# Design review: a minibinder against bacterial dUTPase

The binder covered a patch made mostly of loops on a bacterial deoxyuridine 5'-triphosphate nucleotidohydrolase (dUTPase). There, a stretch near the N-terminus and two later segments brought prolines and leucines together with polar and acidic side chains.

Target sequence: MQRRLIQARIVNPLLGTDAIPLPDYATGGSAALDLRACLEAPVTLAPGERLPVPTGLALNMMDPGLVAIVASRSGLSLKHGIRVAQGIGVIDADYHGEIKVLLANDGGAPYAIQPGERIAQLLFQPVVQVGLHLVGAFDTATERGEGGFGSTGRH

Starting design, 94 residues: ASERLRRLLRENFSILARFVRENPDSLEARRFLGRFFRLVRAFTGGDDADTPLAKKYAGASDEEKERVARDMMDERYRSSPLFREFMERLRREQ

Here is the predicted structure of the unmutated complex.
């Protein structure tokens, strides 16, 4: 797979060491980079607590048509209830600050986040900005119409 | 770990973090910081750290651990012109 190049900056000297490696794709088929906790010591996340966890990484995507998405790791969520608190993190192409992962503990026990631990994944996808052309009515009918929440029936 | 040992480790870690920041393209600098960080965790981890390095020094006194940390810094100073120049520049800044 050809990799699209973007600019990246290391903002914490621990990132890129053997203790906290730079994010990379695990296989040629991986959809996302693994983001690691860029911490000097373990940090405990209590049940119900939220915590922005630094990654030591900042990006310049150089293209407003590209967005970076922070998503939970399935294993961490399944085993420990640790998730990205807002569902996903949306990183705009012009955000040049350190990427921090807002983790939440929905589990029943405290969870110690270790330095270098993989805490989230980072995927990149195309995105478009839209202009809103305001109209009084739509000129094309659809089966869904103005219905939502399962309005088209069960089939 | 004693407060004296923790202070020594923290001070040296801070020095090495700066060394890496000022030399962002140096793989050697990053490797040295990584090795020192692992040492700091082994000497001060105090929890379920079950690494070979933590086990190697489990019975060591704080004085021995201090000597190990200082020796690591001294060896790098002797062997790395880049680190040597950085340390000399740092001393001039006071």
């Amino acid at each position: 797979m050809q990799r699209r190049l973007i600019q990246a900056r290391i903002v914490n000297p621990l990132l890129g060491t053997d203790a906290i490696p730079l994010p990379d794709y695990a296989t040629g088929g991986s959809a996302a980079l693994d983001l690691r906790a860029c911490l000097e010591a373990p940090v405990t996340l209590a049940p119900g607590e939220r915590l922005p966890v630094p990654t030591g990484l900042a990006l310049n995507m150089m293209d407003p048509g590209l967005v970076a998405i922070v998503a939970s790791r399935s294993g961490l969520s399944l085993k420990h209830g640790i998730r990205v608190a807002q569902g996903i993190g949306v990183i705009d192409a012009d955000y040049h600050g350190e990427i921090k992962v807002l983790l939440a503990n929905d589990g029943g026990a405290p969870y110690a986040i270790q330095p270098g631990e993989r805490i989230a994944q980072l995927l990149f996808q195309p995105v478009v900005q839209v202009g809103l052309h305001l109209v009084g009515a739509f000129d094309t009918a659809t089966e869904r119409g103005e219905g939502g929440f399962g309005s088209t029936g069960r089939h | 770990a004693s407060e004296r040992l923790r202070r020594l480790l923290r001070e040296n870690f801070s020095i090495l973090a700066r060394f890496v920041r000022e030399n962002p393209d140096s793989l050697e600098a990053r490797r040295f910081l990584g090795r020192f960080f692992r040492l700091v965790r082994a000497f001060t981890g105090g929890d379920d750290a079950d690494t070979p390095l933590a086990k190697k020094y489990a019975g060591a006194s704080d004085e021995e651990k201090e000597r190990v940390a200082r020796d690591m810094m001294d060896e790098r100073y002797r062997s790395s012109p880049l680190f040597r120049e950085f340390m000399e520049r740092l001393r001039r800044e006071q």

All structures and effects on binding here were computed rather than measured, and are presumably reasonable guesses.

## G46D

Binder loop residue Gly46 had no assignable contacts, because the starting design could not be placed reliably on the target. Per the model, G46D probably enhanced recognition, and this mutant became the current lead. Asp46 rested against target Pro42. A side chain may have supplied packing surface while restraining the loop.

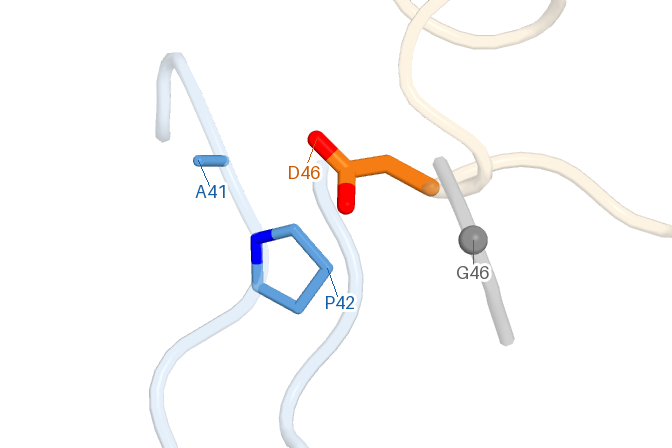
G46D near target Ala41 and Pro42, with the old binder laid onto the new pose (old side chain gray, new orange, target residues blue). Each close-up shows one of several predicted models, with close polar atoms joined by dashes; the description keeps to bonds found in a majority of the models.

## G34A

Gly34, in binder helix 2, just grazed target Thr17, Asp18 and Ala19. The predicted effect of G34A on binding was strongly unfavorable. No dependable binding mode remained, suggesting that even a methyl group crowded the target loop.

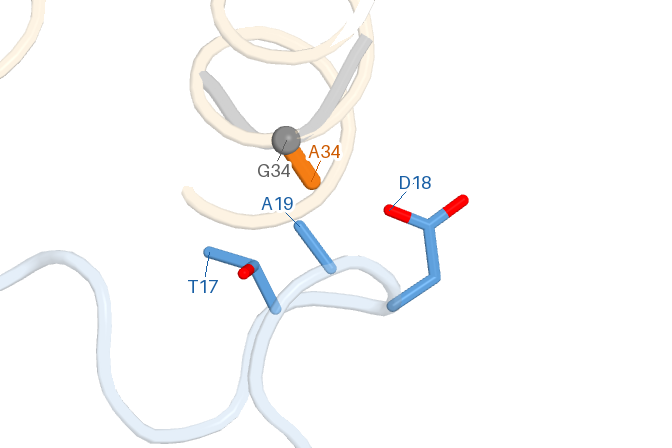
G34A overlaid on the earlier pose, with target Thr17, Asp18 and Ala19.

## L33V

Leu33, in binder helix 2, nestled against target Pro13, Leu14 and Thr17. L33V left the design a much weaker predicted binder, with no convincing placement. The shorter, β-branched valine probably filled this largely nonpolar spot poorly.

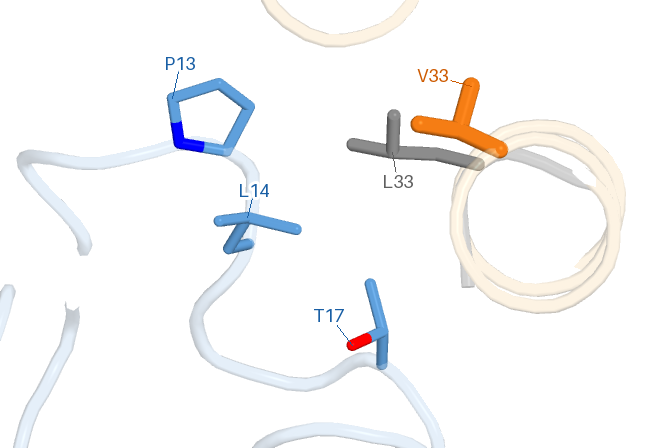
L33V overlaid on the earlier pose, with target Pro13, Leu14 and Thr17.

## R30Q

Arg30, also in binder helix 2, hydrogen-bonded to the backbone of target Pro13 and Leu15. Against this target, R30Q was computed to be highly unfavorable, and the pose became uncertain. Glutamine can donate hydrogen bonds, but presumably lacked the reach and geometry of arginine.

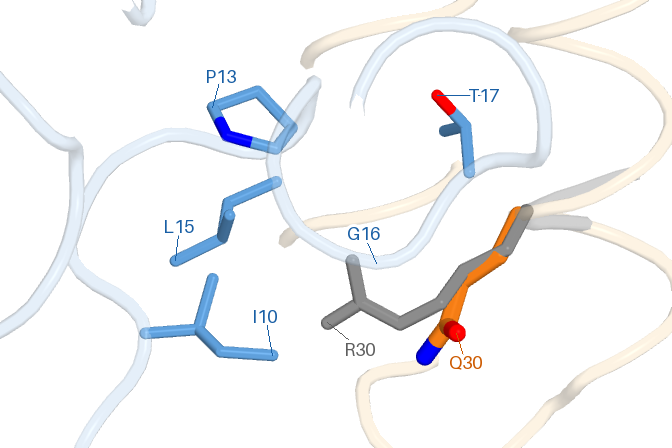
R30Q overlaid on the earlier pose, near target Pro13 and Leu15.

## A17K

Ala17, in binder helix 1, lay against target Pro13. In terms of predicted binding, A17K was a large improvement over the current lead and was carried forward. Lys17 kept the proline contact and formed a salt bridge with target Glu40, while binder Arg30 gained contact with target Ile10. Lysine likely suited the site by offering a hydrocarbon stem to the proline and a positive tip to the carboxylate.

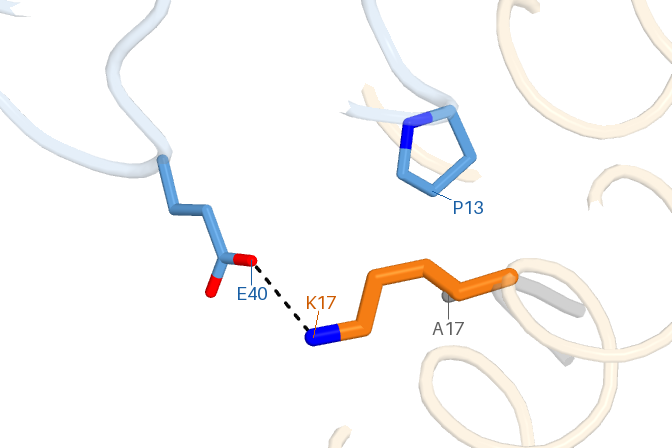
A17K with target Pro13 and Glu40.

## R41F

Arg41, in binder helix 2, hydrogen-bonded to target Gln114 and leaned on Pro115. According to the model, R41F probably impaired recognition. Phe41 contacted target Pro42 and Pro115, but this packing apparently did not repay the lost hydrogen bond.

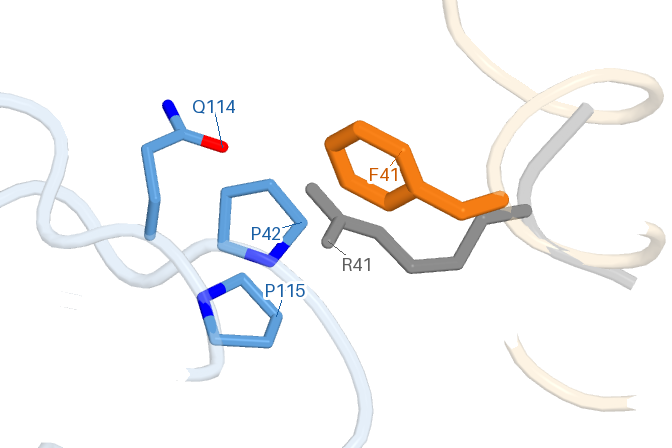
R41F with target Pro42, Gln114 and Pro115.

## L33Y

This mutation put an aromatic ring where binder Leu33 met target Pro13, Leu14 and Thr17. The computed effect of L33Y was sharply unfavorable, and the binder had no reliable position. Tyrosine was probably too bulky for the space leucine occupied.

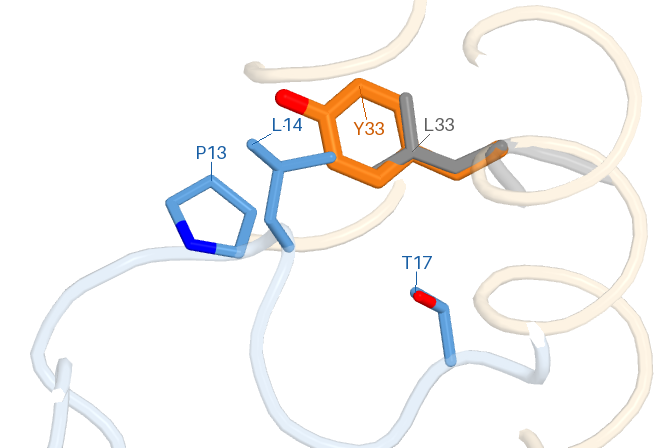
L33Y with target Pro13, Leu14 and Thr17.

## S14E and D48P

Neither Ser14 in binder helix 1 nor Asp48 in the binder loop touched the target consistently. Together, S14E and D48P made a stronger predicted binder, which became the current lead.

Pro48 packed against target Gln114, Glu14 sat near the like-charged target Glu40, and binder Arg30 lost its contact with target Ile10. Proline may have stiffened the loop enough to outweigh some repulsion, but neither mutation was tested alone, so neither could be credited.

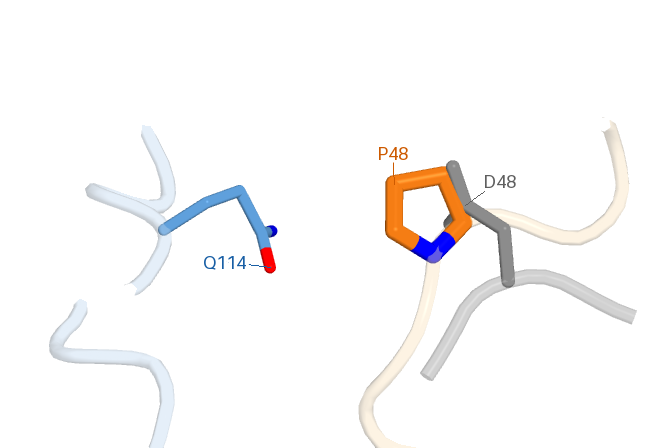
D48P with target Gln114.

## G34Y

Tyrosine replaced binder Gly34, which brushed target Thr17, Asp18 and Ala19. For binding to the target, the prediction on G34Y was very unfavorable. No trustworthy complex emerged, as might be expected of a ring placed where alanine already seemed too large.

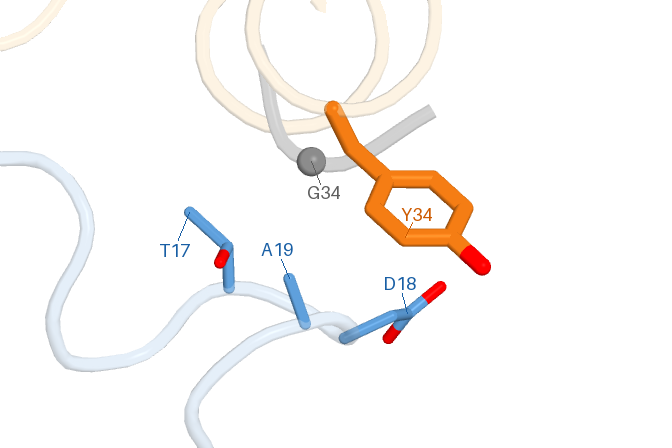
G34Y with target Thr17, Asp18 and Ala19.

## R30D

In the current lead, Arg30 bonded to the backbone of target Pro13 and Leu15 and lay along Gly16 and Thr17. In modelled binding, R30D was a long step backward, leaving the pose unresolved. Short, negative aspartate probably could not replace arginine as a donor to backbone carbonyls.

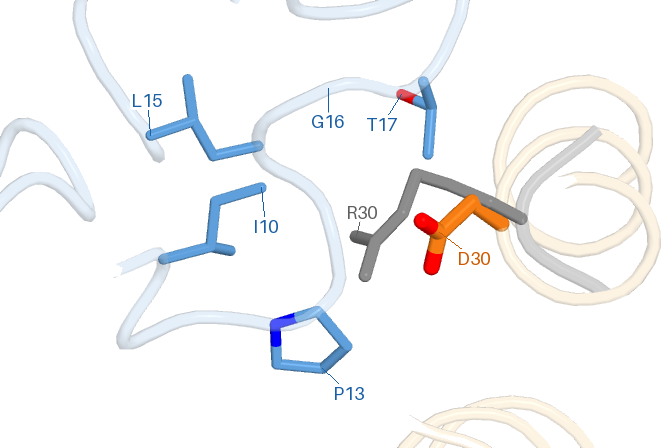
R30D overlaid on the earlier pose, near target Pro13, Leu15, Gly16 and Thr17.

## R38Y

Arg38, in binder helix 2, formed a salt bridge with target Asp18, hydrogen-bonded to its backbone and touched Ala19. Per the model, R38Y probably weakened recognition. Tyr38 retained the backbone bond and packed against both residues, so the missing charge pair was the likely cost.

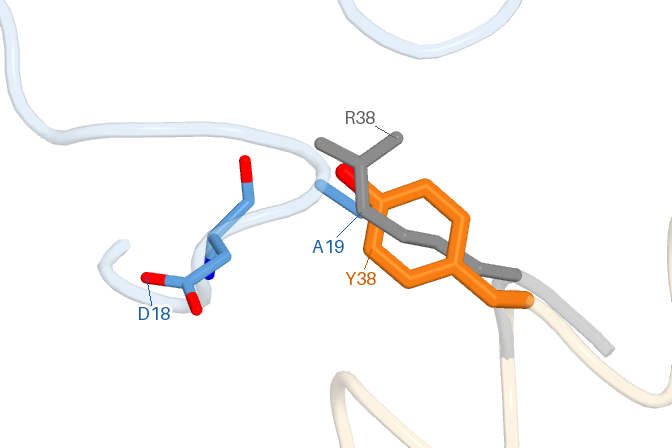
R38Y with target Asp18 and Ala19.

## R41A

This mutation trimmed binder Arg41, the partner of target Gln114 and Pro115, to alanine. The modelled effect of R41A was strongly unfavorable. Ala41 made no lasting contact, and binder Asp46 lost its hold on target Pro42. Since phenylalanine had kept some packing and cost less, arginine's bulk and hydrogen bond probably both contributed.

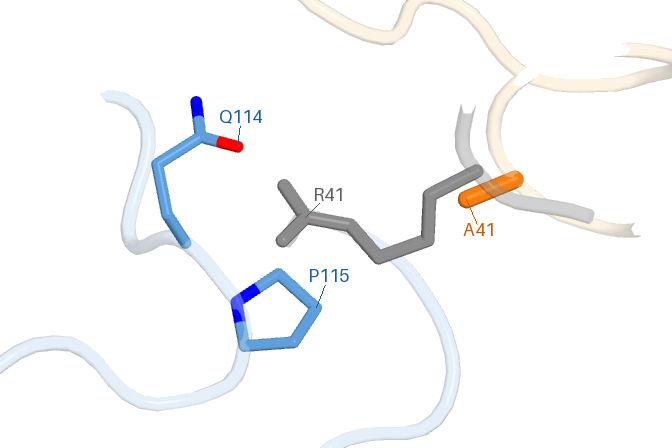
R41A with target Gln114 and Pro115.

## F43L

Phe43, in binder helix 2, had no persistent contact with the target. F43L left the design a weaker predicted binder. Leu43 had none either, so the contacts did not explain the result.

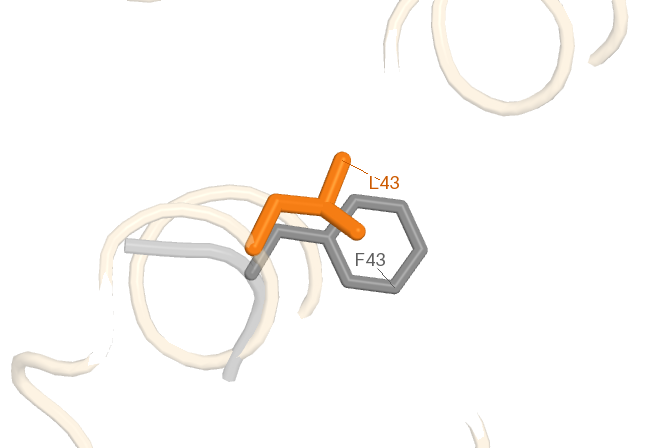
F43L, with no target residue close enough to draw.

## G34V

Valine took the place of binder Gly34, which skimmed target Thr17, Asp18 and Ala19. Against the target, G34V was predicted to be highly unfavorable, and the binder could not be positioned with confidence. Alanine, tyrosine and valine all pointed to a gap too narrow for a side chain.

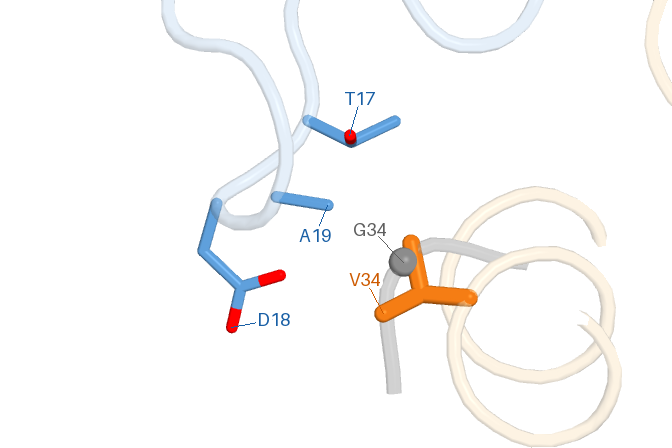
G34V with target Thr17, Asp18 and Ala19.

## K17D

Binder Lys17 packed against target Pro13 and Glu40 and paired with the latter's charge. In terms of expected binding, K17D fell far behind the current lead, with no credible pose. Aspartate probably exchanged attraction to Glu40 for repulsion and offered less packing surface.

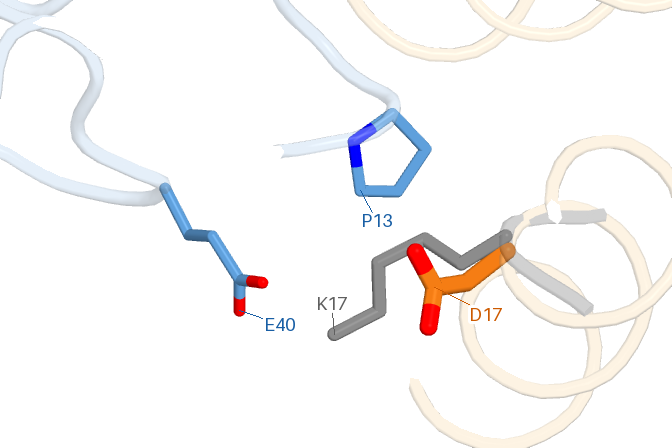
K17D overlaid on the earlier pose, with target Pro13 and Glu40.

## L33T

Threonine replaced binder Leu33 at its contact with target Pro13, Leu14 and Thr17. By the model's estimate, L33T probably impaired recognition severely. Thr33 did not engage the target consistently. Alongside valine and tyrosine, it suggested that leucine's shape mattered as well as its hydrophobicity.

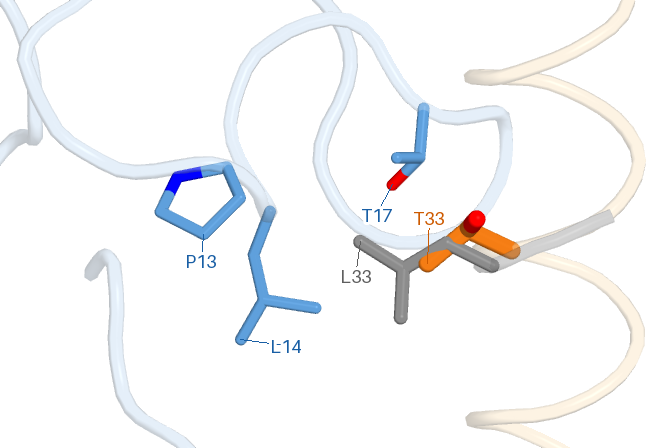
L33T with target Pro13, Leu14 and Thr17.

## R30W

Tryptophan replaced binder Arg30, which held the backbone of target Pro13 and Leu15 and covered Gly16 and Thr17. The predicted effect of R30W was heavily unfavorable, and no well-defined complex remained. The rigid indole, with a single donor, presumably could not bridge both backbone sites.

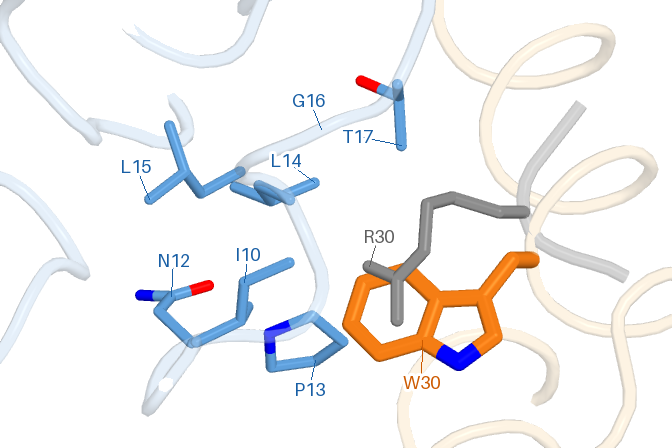
R30W with target Ile10 and Asn12 through Thr17.

## The combination of S14E, A17K, G46D and D48P

The best design overall carried these four mutations. Its predicted binding ranked far above that of the start, and its interface was modelled with confidence.

Final sequence: ASERLRRLLRENFEILKRFVRENPDSLEARRFLGRFFRLVRAFTGDDPADTPLAKKYAGASDEEKERVARDMMDERYRSSPLFREFMERLRREQ

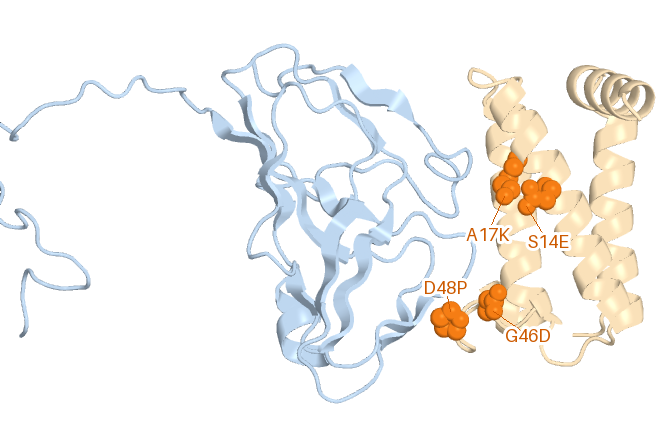
The whole final complex, with the target pale blue, the binder pale orange and side chains that differ from the start as orange spheres.

## What this target wants from a binder

The predictions favored a close fit between binder helix 2 and the target loop from Pro13 to Ala19. That meant arginine at 30 for backbone hydrogen bonds, leucine at 33 for packing and glycine at 34, apparently for clearance. Every replacement tried at those positions brought a large predicted loss. Arginine was also preferred at 38, facing target Asp18, and at 41, facing target Gln114 and Pro115.

On helix 1, the predictions favored lysine at 17, spanning target Pro13 and Glu40. In the loop, aspartate at 46 was preferred to glycine, while Pro48 was supported only together with Glu14. Binder Phe13 and Phe37 also covered target Leu14 and Glu40, and binder Val20 and Arg21 met target Pro13, though none of these was varied.

The predictions argued against adding a side chain at binder position 34, resizing Leu33, placing an acid at 17 or 30, or giving up the arginines at 30, 38 and 41. They also favored keeping Phe43, despite its lack of regular contact with the target.